The target was glycine cleavage system protein H from Enterococcaceae.

Its sequence: MRKESKQLWLEKKENTITVGLTPELQEELGEVNFADIAELGSIEAEDVLAEVEASKTVIEINAPISGKIVERNDKADEDPSILNAEDEQKNWLVVLEDVAETDWQQLTE

The starting antibody Fv, each chain numbered sequentially: VH: QVQLQESGPGLVAPSQSLSITCTVSGFSLTSYNVNWVRQPPGKGLEWLGMISYRGRTAYNSALKSRLSISKDNSKSQVFLKMNSLHTDDTARYYCARGRFSSLAYWGQGTTVTVSS VL: DIVLTQSPASLSASVGETVTITCRASGNLGFFLAWYQQKQGKSPQLLVYYTSNLQDGVPSRFSGSGSGTQYSLKINSLQPDDFGSYYCQHEPVENKTFGGGTKLEIK

Predicted structure:
């Protein structure tokens, strides 16, 4: 099950939610040169999830939903341009667990 | 509950330095960016600079040579320093927390008057 | 550096009218533009972020739109509480810039 919120895509599979960059956000960023993705652990909605430095701009990306970061896309540390890919297996930021079902159901664009 | 509060000197002489402290509560400085904005009397808003959740700083290019922003995460404080003050630096100074790159939470501001 | 030019610089309007304030950018902003309201003697308050997203608690009679170099804030059915100053702002983490402001006064 997939939703979009605040220019991020979210995909729910069983007990996890993966969060990544939408094509719209990728276009507005341009080429990603640096990404500082949040560390593993608890994150609350609106906490900084990442800071992304790109050819057109530098933005902070805030968490669209609360949860526990159990994976982060470490390949982006070495090759930030992976975040420009169309493939959602590449342009993801984090994987969350422990997301409240009510929060997921109430998530809106 | 997110709160920011500025504390500054009020009156400062020209050519001296300005130091303002922003004390925050309801969030961690390790999870959010903090920005500084000023507003001269009867005039518009001017962004001064920011310090990121990891300590990276950026400054308004016109003021960069006179500005320094730092923080103490354990004390929940962000500091603004501006050197070589002019009377044109008279303004209300705000700190504000970022949200989706915009400024959703503002302090009340502190007025600084630069005068002999 | 991006320059934001707001128009009009001041505007008089009556309660119940609909007004539009514009913000023209010197370069392409994409959707990274915010709007703030500031009432006399108060701190600025965020109205709109990412061009068209309303901040929580902002009445639906406010709306933002635009793209590229042209952006607008529309206020339907003006209320007494809407009079004050309005600022657009280019949102990047660095080099944030504000427009010069639009003062909205009761007629």
């Amino acid at each position: 099950m997939r939703k979009e919120s605040k220019q991020l895509w979210l995909e729910k599979k069983e007990n996890t939610i993966t969060v990544g960059l939408t094509p719209e956000l990728q276009e507005e960023l341009g080429e990603v040169n640096f990404a500082d993705i949040a560390e593993l652990g608890s994150i609350e909605a609106e906490d900084v999830l990442a800071e992304v430095e790109a050819s057109k701009t530098v933005i902070e990306i805030n968490a669209p939903i609360s949860g526990k970061i159990v994976e982060r896309n470490d390949k982006a540390d070495e090759d930030p341009s992976i975040l420009n890919a169309e493939d959602e297996q590449k342009n993801w930021l984090v994987v969350l667990e422990d997301v409240a079902e009510t929060d997921w159901q109430q998530l809106t664009e | 509950q997110v709160q920011l509060q500025e504390s500054g000197p009020g009156l400062v002489a020209p050519s001296q330095s300005l130091s303002i402290t922003c004390t925050v509560s309801g969030f961690s400085l390790t999870s959010y960016n903090v920005n500084w904005v000023r507003q001269p009397p009867g005039k518009g808003l001017e962004w001064l600079g920011m310090i990121s959740y990891r300590g990276r700083t950026a400054y308004n290019s016109a003021l960069k040579s006179r500005l320094s922003i730092s923080k103490d995460n354990s004390k929940s404080q962000v500091f603004l320093k501006m050197n070589s003050l002019h009377t044109d630096d008279t303004a209300r100074y705000y700190c504000a927390r970022g949200r989706f790159s915009s400024l959703a939470y503002w302090g009340q501001g502190t007025t600084v008057t630069v005068s002999s | 550096d991006i320059v934001l030019t707001q128009s009009p610089a001041s505007l008089s309007a009556s309660v119940g009218e609909t007004v539009t304030i514009t913000c023209r950018a010197s370069g392409n902003l994409g959707f990274f533009l915010a709007w703030y309201q500031q009432k006399q003697g108060k701190s600025p308050q965020l109205l709109v972020y990412y061009t068209s997203n309303l901040q929580d608690g902002v009445p639906s009679r406010f709306s933002g739109s635009g793209s590229g170099t042209q952006y607008s804030l529309k206020i339907n059915s003006l209320q007494p509480d809407d009079f004050g100053s309005y600022y657009c702002q280019h949102e990047p983490v660095e080099n944030k810039t504000f427009g010069g402001g639009t003062k909205l006064e009761i007629k």

Nothing here was measured in a laboratory: all structures and binding effects are computational predictions.

The first candidate, heavy F100I with light Y50H, was likely a far poorer binder than the starting design, our baseline. In CDR-H3, heavy Phe100 had rested against target Lys6 and Asn62, its backbone hydrogen-bonded to Asn62, while light Tyr50 in CDR-L2 lay against target Gln7. The candidate could not be placed reliably on the target, so we could not say which swap was responsible.

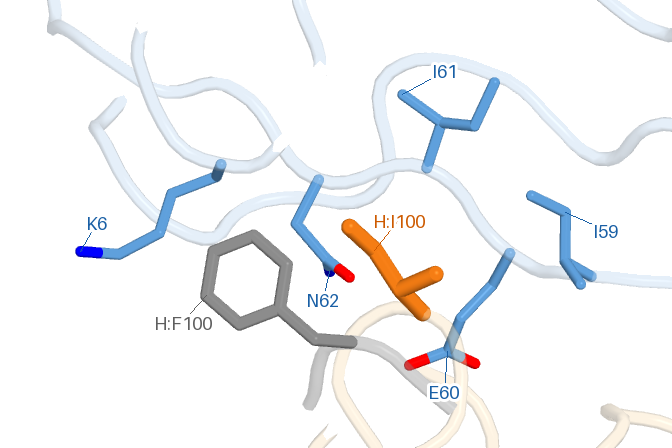
Heavy F100I, overlaid on the baseline pose near target Lys6 and Asn62, with the old side chain gray, the new one orange and target residues blue. These views use one predicted model apiece and draw its polar contacts as dashes; a bond that most other predictions lack is treated as absent in the text.

With light F32S, binding would probably have been severely compromised. This CDR-L1 phenylalanine had covered target Leu25, Glu28, Thr57 and Ile59, and with serine no dependable complex emerged. A small polar side chain presumably could not fill that partly hydrophobic patch.

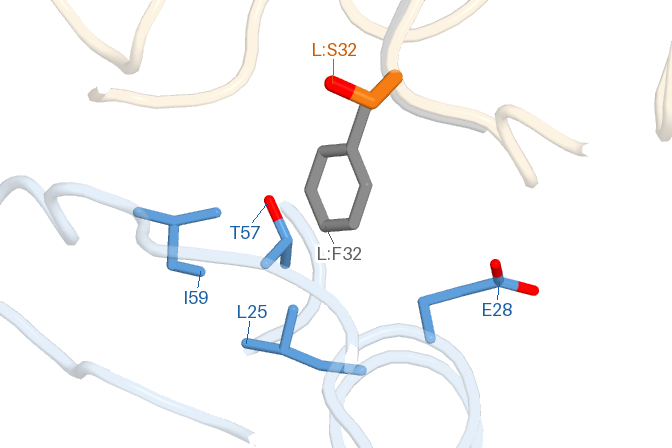
Light F32S, overlaid on the baseline pose among target Leu25, Glu28, Thr57 and Ile59.

Then came heavy Y53W, and predicted binding went up sharply. In CDR-H2, the tyrosine had hydrogen-bonded to target Asp36 and leaned on Val48 and Glu51. Tryptophan gave up those hydrogen bonds and settled against target Ala38 and Val48, while the backbone of light Phe31 gained a bond to target Glu28. Covering nonpolar surface with a broader ring was apparently worth more than the lost bonds. This became the baseline.

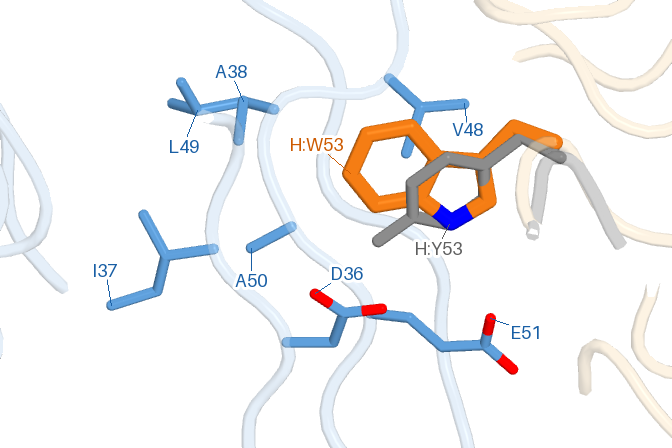
Heavy Y53W beside target Asp36, Ala38, Val48 and Glu51.

Next door, heavy R54V was predicted to reduce affinity. The arginine had formed salt bridges with target Asp36 and Glu39 and a hydrogen bond to the backbone of Ile37. Valine, short and uncharged, only grazed Asp36, probably leaving this acidic patch without a partner.

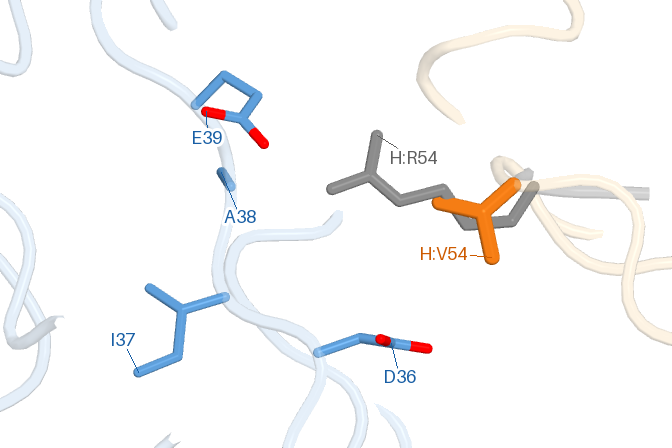
Heavy R54V facing target Asp36, Ile37 and Glu39.

Light F31I/P92A was likely on par with the baseline. In CDR-L1, isoleucine lost the phenylalanine's contact with target Leu25 but kept Gln7 and the backbone bond to Glu28. Light position 92, in CDR-L3, merely brushed target Thr57 and Val58 either way. The ring at light 31 seemed more dispensable than its neighbour's.

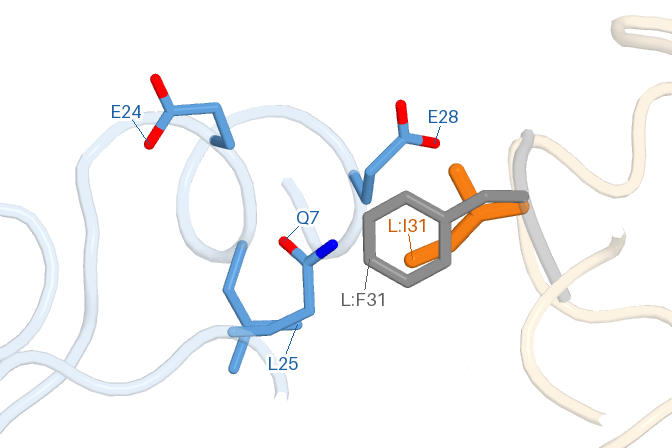
Light F31I near target Gln7, Leu25 and Glu28.

Heavy F100L/Y105V would probably have left binding about where it was. Leucine reproduced the phenylalanine's contacts with target Lys6 and Asn62, backbone bond included, suggesting that a ring was optional here. Valine lost the tyrosine's faint touch on target Glu46. The salt bridge from heavy Arg97 to that glutamate also went, but so did a potentially repulsive approach by light Asp56.

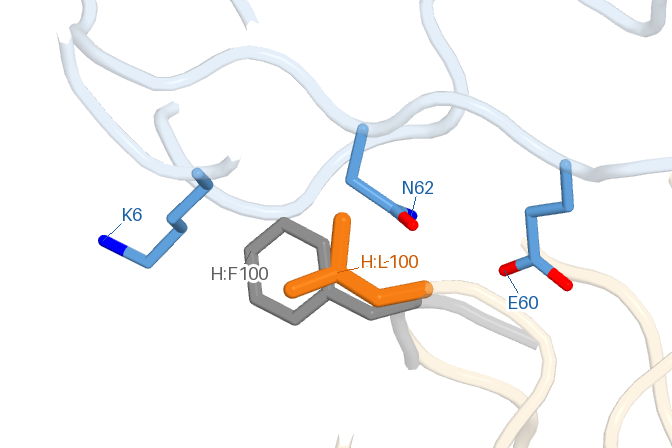
Heavy F100L beside target Lys6 and Asn62.

With heavy R54H, predicted binding went down. Histidine lay against target Asp36 and hydrogen-bonded to it, but the arginine's salt bridges to Asp36 and Glu39 were gone. Since both valine and the mostly neutral histidine fell short, this position appeared to need reach and positive charge.

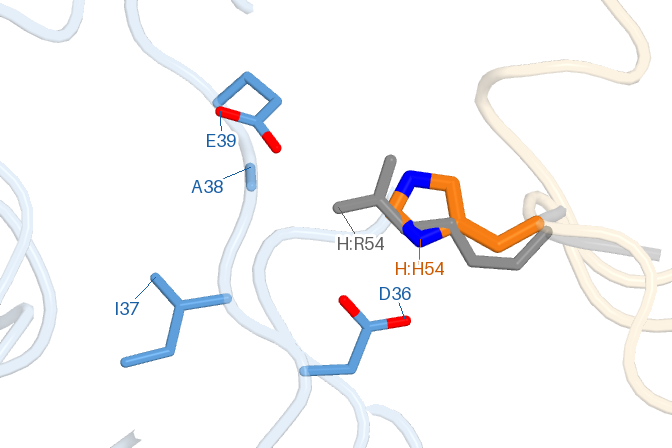
Heavy R54H near target Asp36 and Glu39.

Heavy S52D with light G30Y was predicted to reduce affinity drastically. Heavy Ser52 had sat just within reach of target Glu51, and light Gly30 of target Glu28. The candidate had no trustworthy pose. An acid beside an acid could repel, and a ring replacing glycine could crowd the loop, but we could not separate these possibilities.

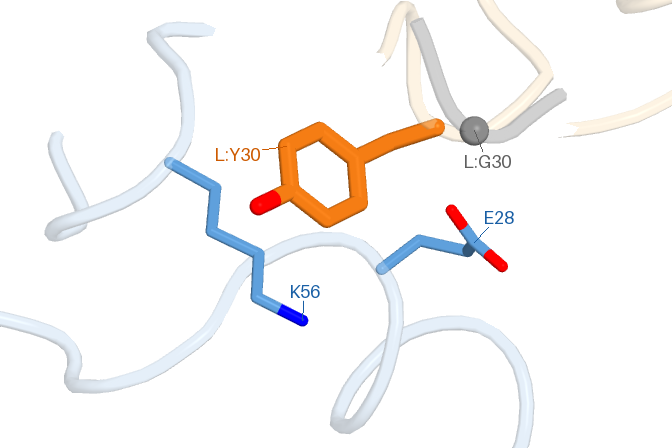
Light G30Y, overlaid on the baseline pose near target Glu28 and Lys56.

Heavy G98K with light Y49D was likely a much poorer binder than the baseline. Lysine pressed against target Glu60, which glycine had hardly reached, without forming a salt bridge. In the light framework, aspartate lost the tyrosine's contact with target Lys6. Heavy residues 99 to 101 also lost backbone-mediated hydrogen bonds to target Glu60 and Asn62, suggesting that CDR-H3 had been displaced, though neither swap was tested alone.

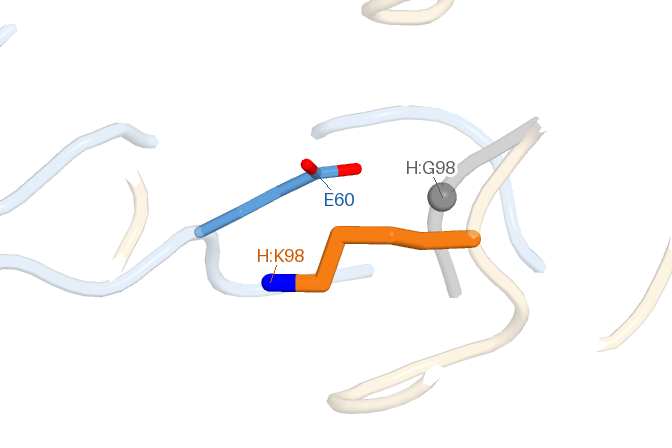
Heavy G98K beside target Glu60.

With light Y50E, binding would probably have been little changed. Glutamate kept the tyrosine's contact with target Gln7, added a hydrogen bond to it, and bonded through its backbone to target Lys6. Meanwhile, heavy Arg99 and light Phe31 lost their backbone bonds to target Glu60 and Glu28, respectively. Gains and losses may have cancelled.

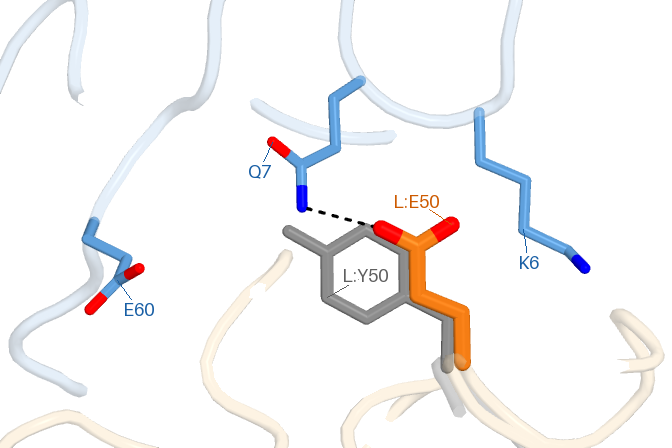
Light Y50E next to target Lys6 and Gln7.

For light Y50S/V93T, predicted binding went down. Serine no longer reached target Gln7. In CDR-L3, threonine kept the valine's backbone pairing with target Val58 and its contacts with Val58 and Ile59, but hydrogen-bonded to the backbone of Glu60 instead of resting against that residue. Either the lost contact or a hydroxyl on a hydrophobic surface might explain the drop.

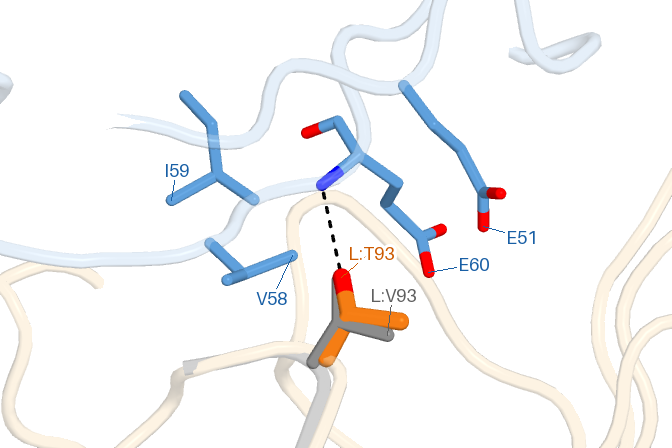
Light V93T along target Val58, Ile59 and Glu60.

Heavy Y32N/F100W was predicted to enhance affinity. In CDR-H1, asparagine gave up the tyrosine's packing on target Glu46 and Asp47 but still hydrogen-bonded to Asp47. Tryptophan kept the phenylalanine's contacts, reached target Glu46 and added a bond to the backbone of Asn62. Nearby, heavy Arg97 gained a salt bridge to target Asp47, heavy Tyr105 bonded to target Glu46, and light Asp56 no longer sat near that acid. The pair seemed to serve this acidic loop better, and we carried both forward as the baseline.

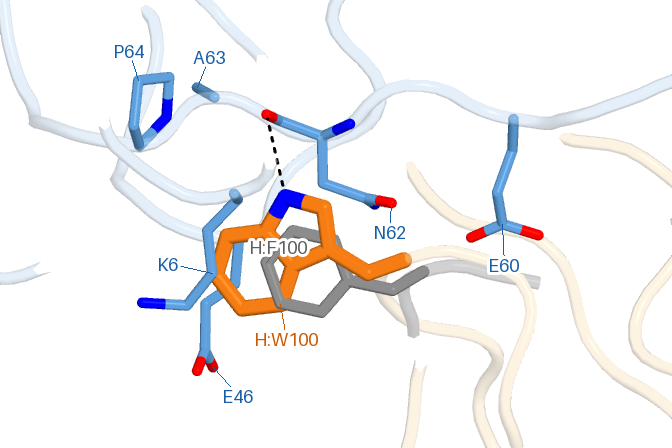
Heavy F100W among target Lys6, Glu46 and Asn62.

Light N53S/V93W likely bound about as well as that baseline. Serine lost the asparagine's marginal contact with target Glu109. Tryptophan traded the valine's contacts with target Ile59 and Glu60 for Glu51, keeping the backbone pairing with Val58. There was apparently room for bulk, but no clear reward.

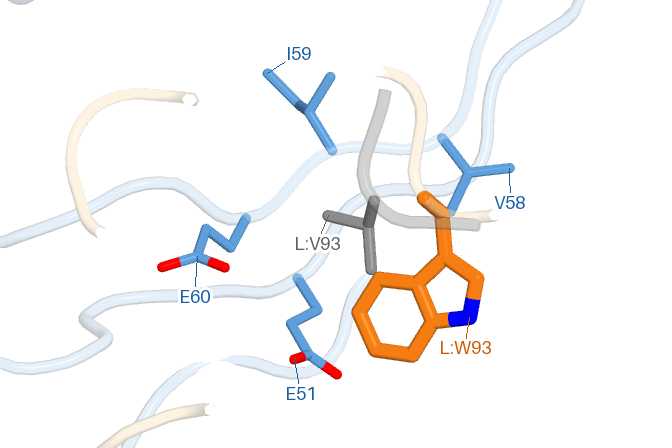
Light V93W near target Glu51, Val58, Ile59 and Glu60.

Heavy W100E would probably have left binding essentially intact. Glutamate lost the ring's packing on target Lys6, Glu46 and Asn62, yet kept the hydrogen bonds to Asn62, while light Phe31, Tyr50 and Ser52 picked up contacts with target Lys6. This suggested that the hydrogen bonding mattered more than the ring.

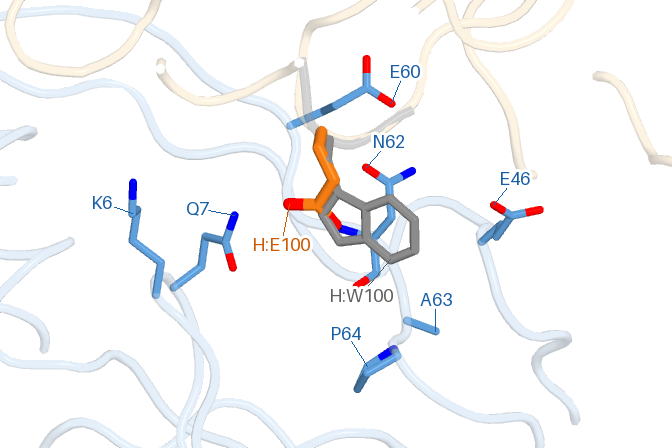
Heavy W100E near target Lys6, Glu46 and Asn62.

With heavy S52N/W100L, predicted binding stayed put. Asparagine turned the serine's glancing contact with target Glu51 into a hydrogen bond. Leucine lost the tryptophan's contact with target Glu46 and its extra bond to Asn62, but still lay on Lys6 and held Asn62 through its own backbone. Any gain and loss seemed to balance.

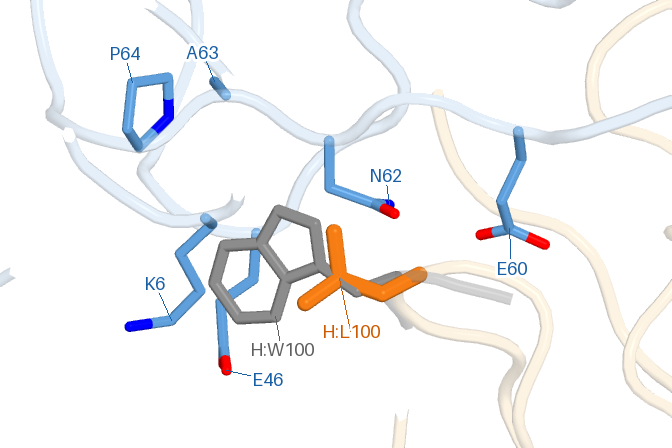
Heavy W100L beside target Lys6, Glu46 and Asn62.

Heavy W100L with light F31I was predicted to preserve affinity. Leucine behaved as before, and isoleucine let go of target Gln7 and Leu25 while keeping its contact and backbone bond with Glu28. Both rings could apparently go while the backbone bonds from these positions held.

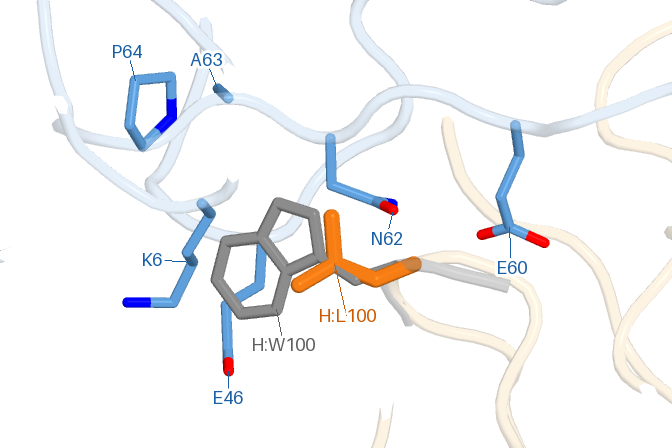
Heavy W100L with target Lys6, Glu60 and Asn62.

Heavy S52A with light V93I was likely level with the baseline. Alanine, like serine, scarcely met target Glu51. Isoleucine kept the valine's hold on target Val58, Ile59 and Glu60 and extended to Glu51, while heavy Trp100 lost some of its contacts. These conservative swaps seemed to offer nothing overall.

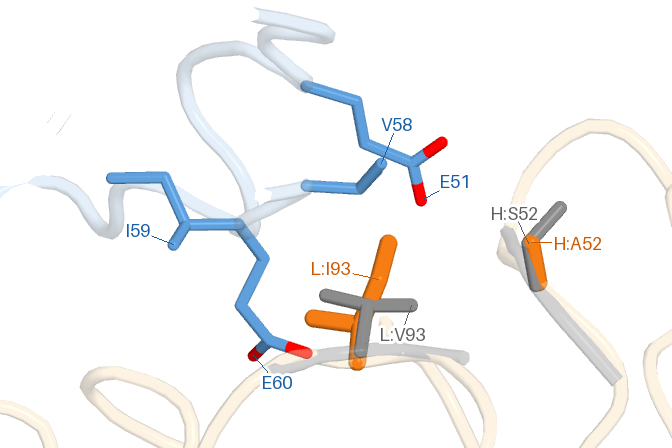
Light V93I and heavy S52A around target Glu51, Val58, Ile59 and Glu60.

The best design therefore carried heavy Y32N/Y53W/F100W. It had a confidently modelled interface and was predicted to bind far better than the start.

Its sequence: VH: QVQLQESGPGLVAPSQSLSITCTVSGFSLTSNNVNWVRQPPGKGLEWLGMISWRGRTAYNSALKSRLSISKDNSKSQVFLKMNSLHTDDTARYYCARGRWSSLAYWGQGTTVTVSS VL: DIVLTQSPASLSASVGETVTITCRASGNLGFFLAWYQQKQGKSPQLLVYYTSNLQDGVPSRFSGSGSGTQYSLKINSLQPDDFGSYYCQHEPVENKTFGGGTKLEIK

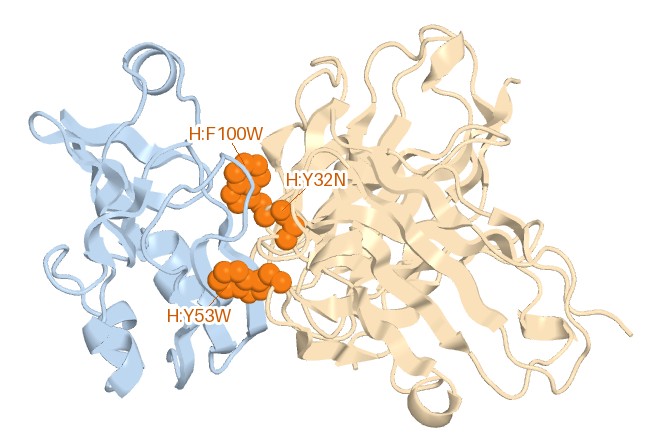
The final complex, with the target pale blue, the binder pale orange and the changed side chains as orange spheres.

So what did this target want? The predictions favored large aromatic side chains on its nonpolar patches: tryptophan at heavy 53 over target Ala38 and Val48, and phenylalanine at light 32 over target Leu25 and Ile59. They favored arginine at heavy 54 against target Asp36 and Glu39. The best model also paired heavy Arg56, Arg97 and Arg99 with target acids, though these arginines were never swapped. Heavy Asn32 and Trp100 helped as a pair, but the tryptophan proved replaceable.

The predictions also favored keeping the backbone hydrogen bonds from CDR-H3 to target Glu60 and Asn62, and from light 93 to target Val58. Side chains there had more freedom: heavy 100 accepted leucine or glutamate, and light 93 larger hydrophobic residues. The changes to avoid were shrinking light Phe32 to serine and removing the charge at heavy 54. On the weaker evidence of paired swaps, so were an acid at heavy 52 and bulky replacements for the glycines at heavy 98 and light 30.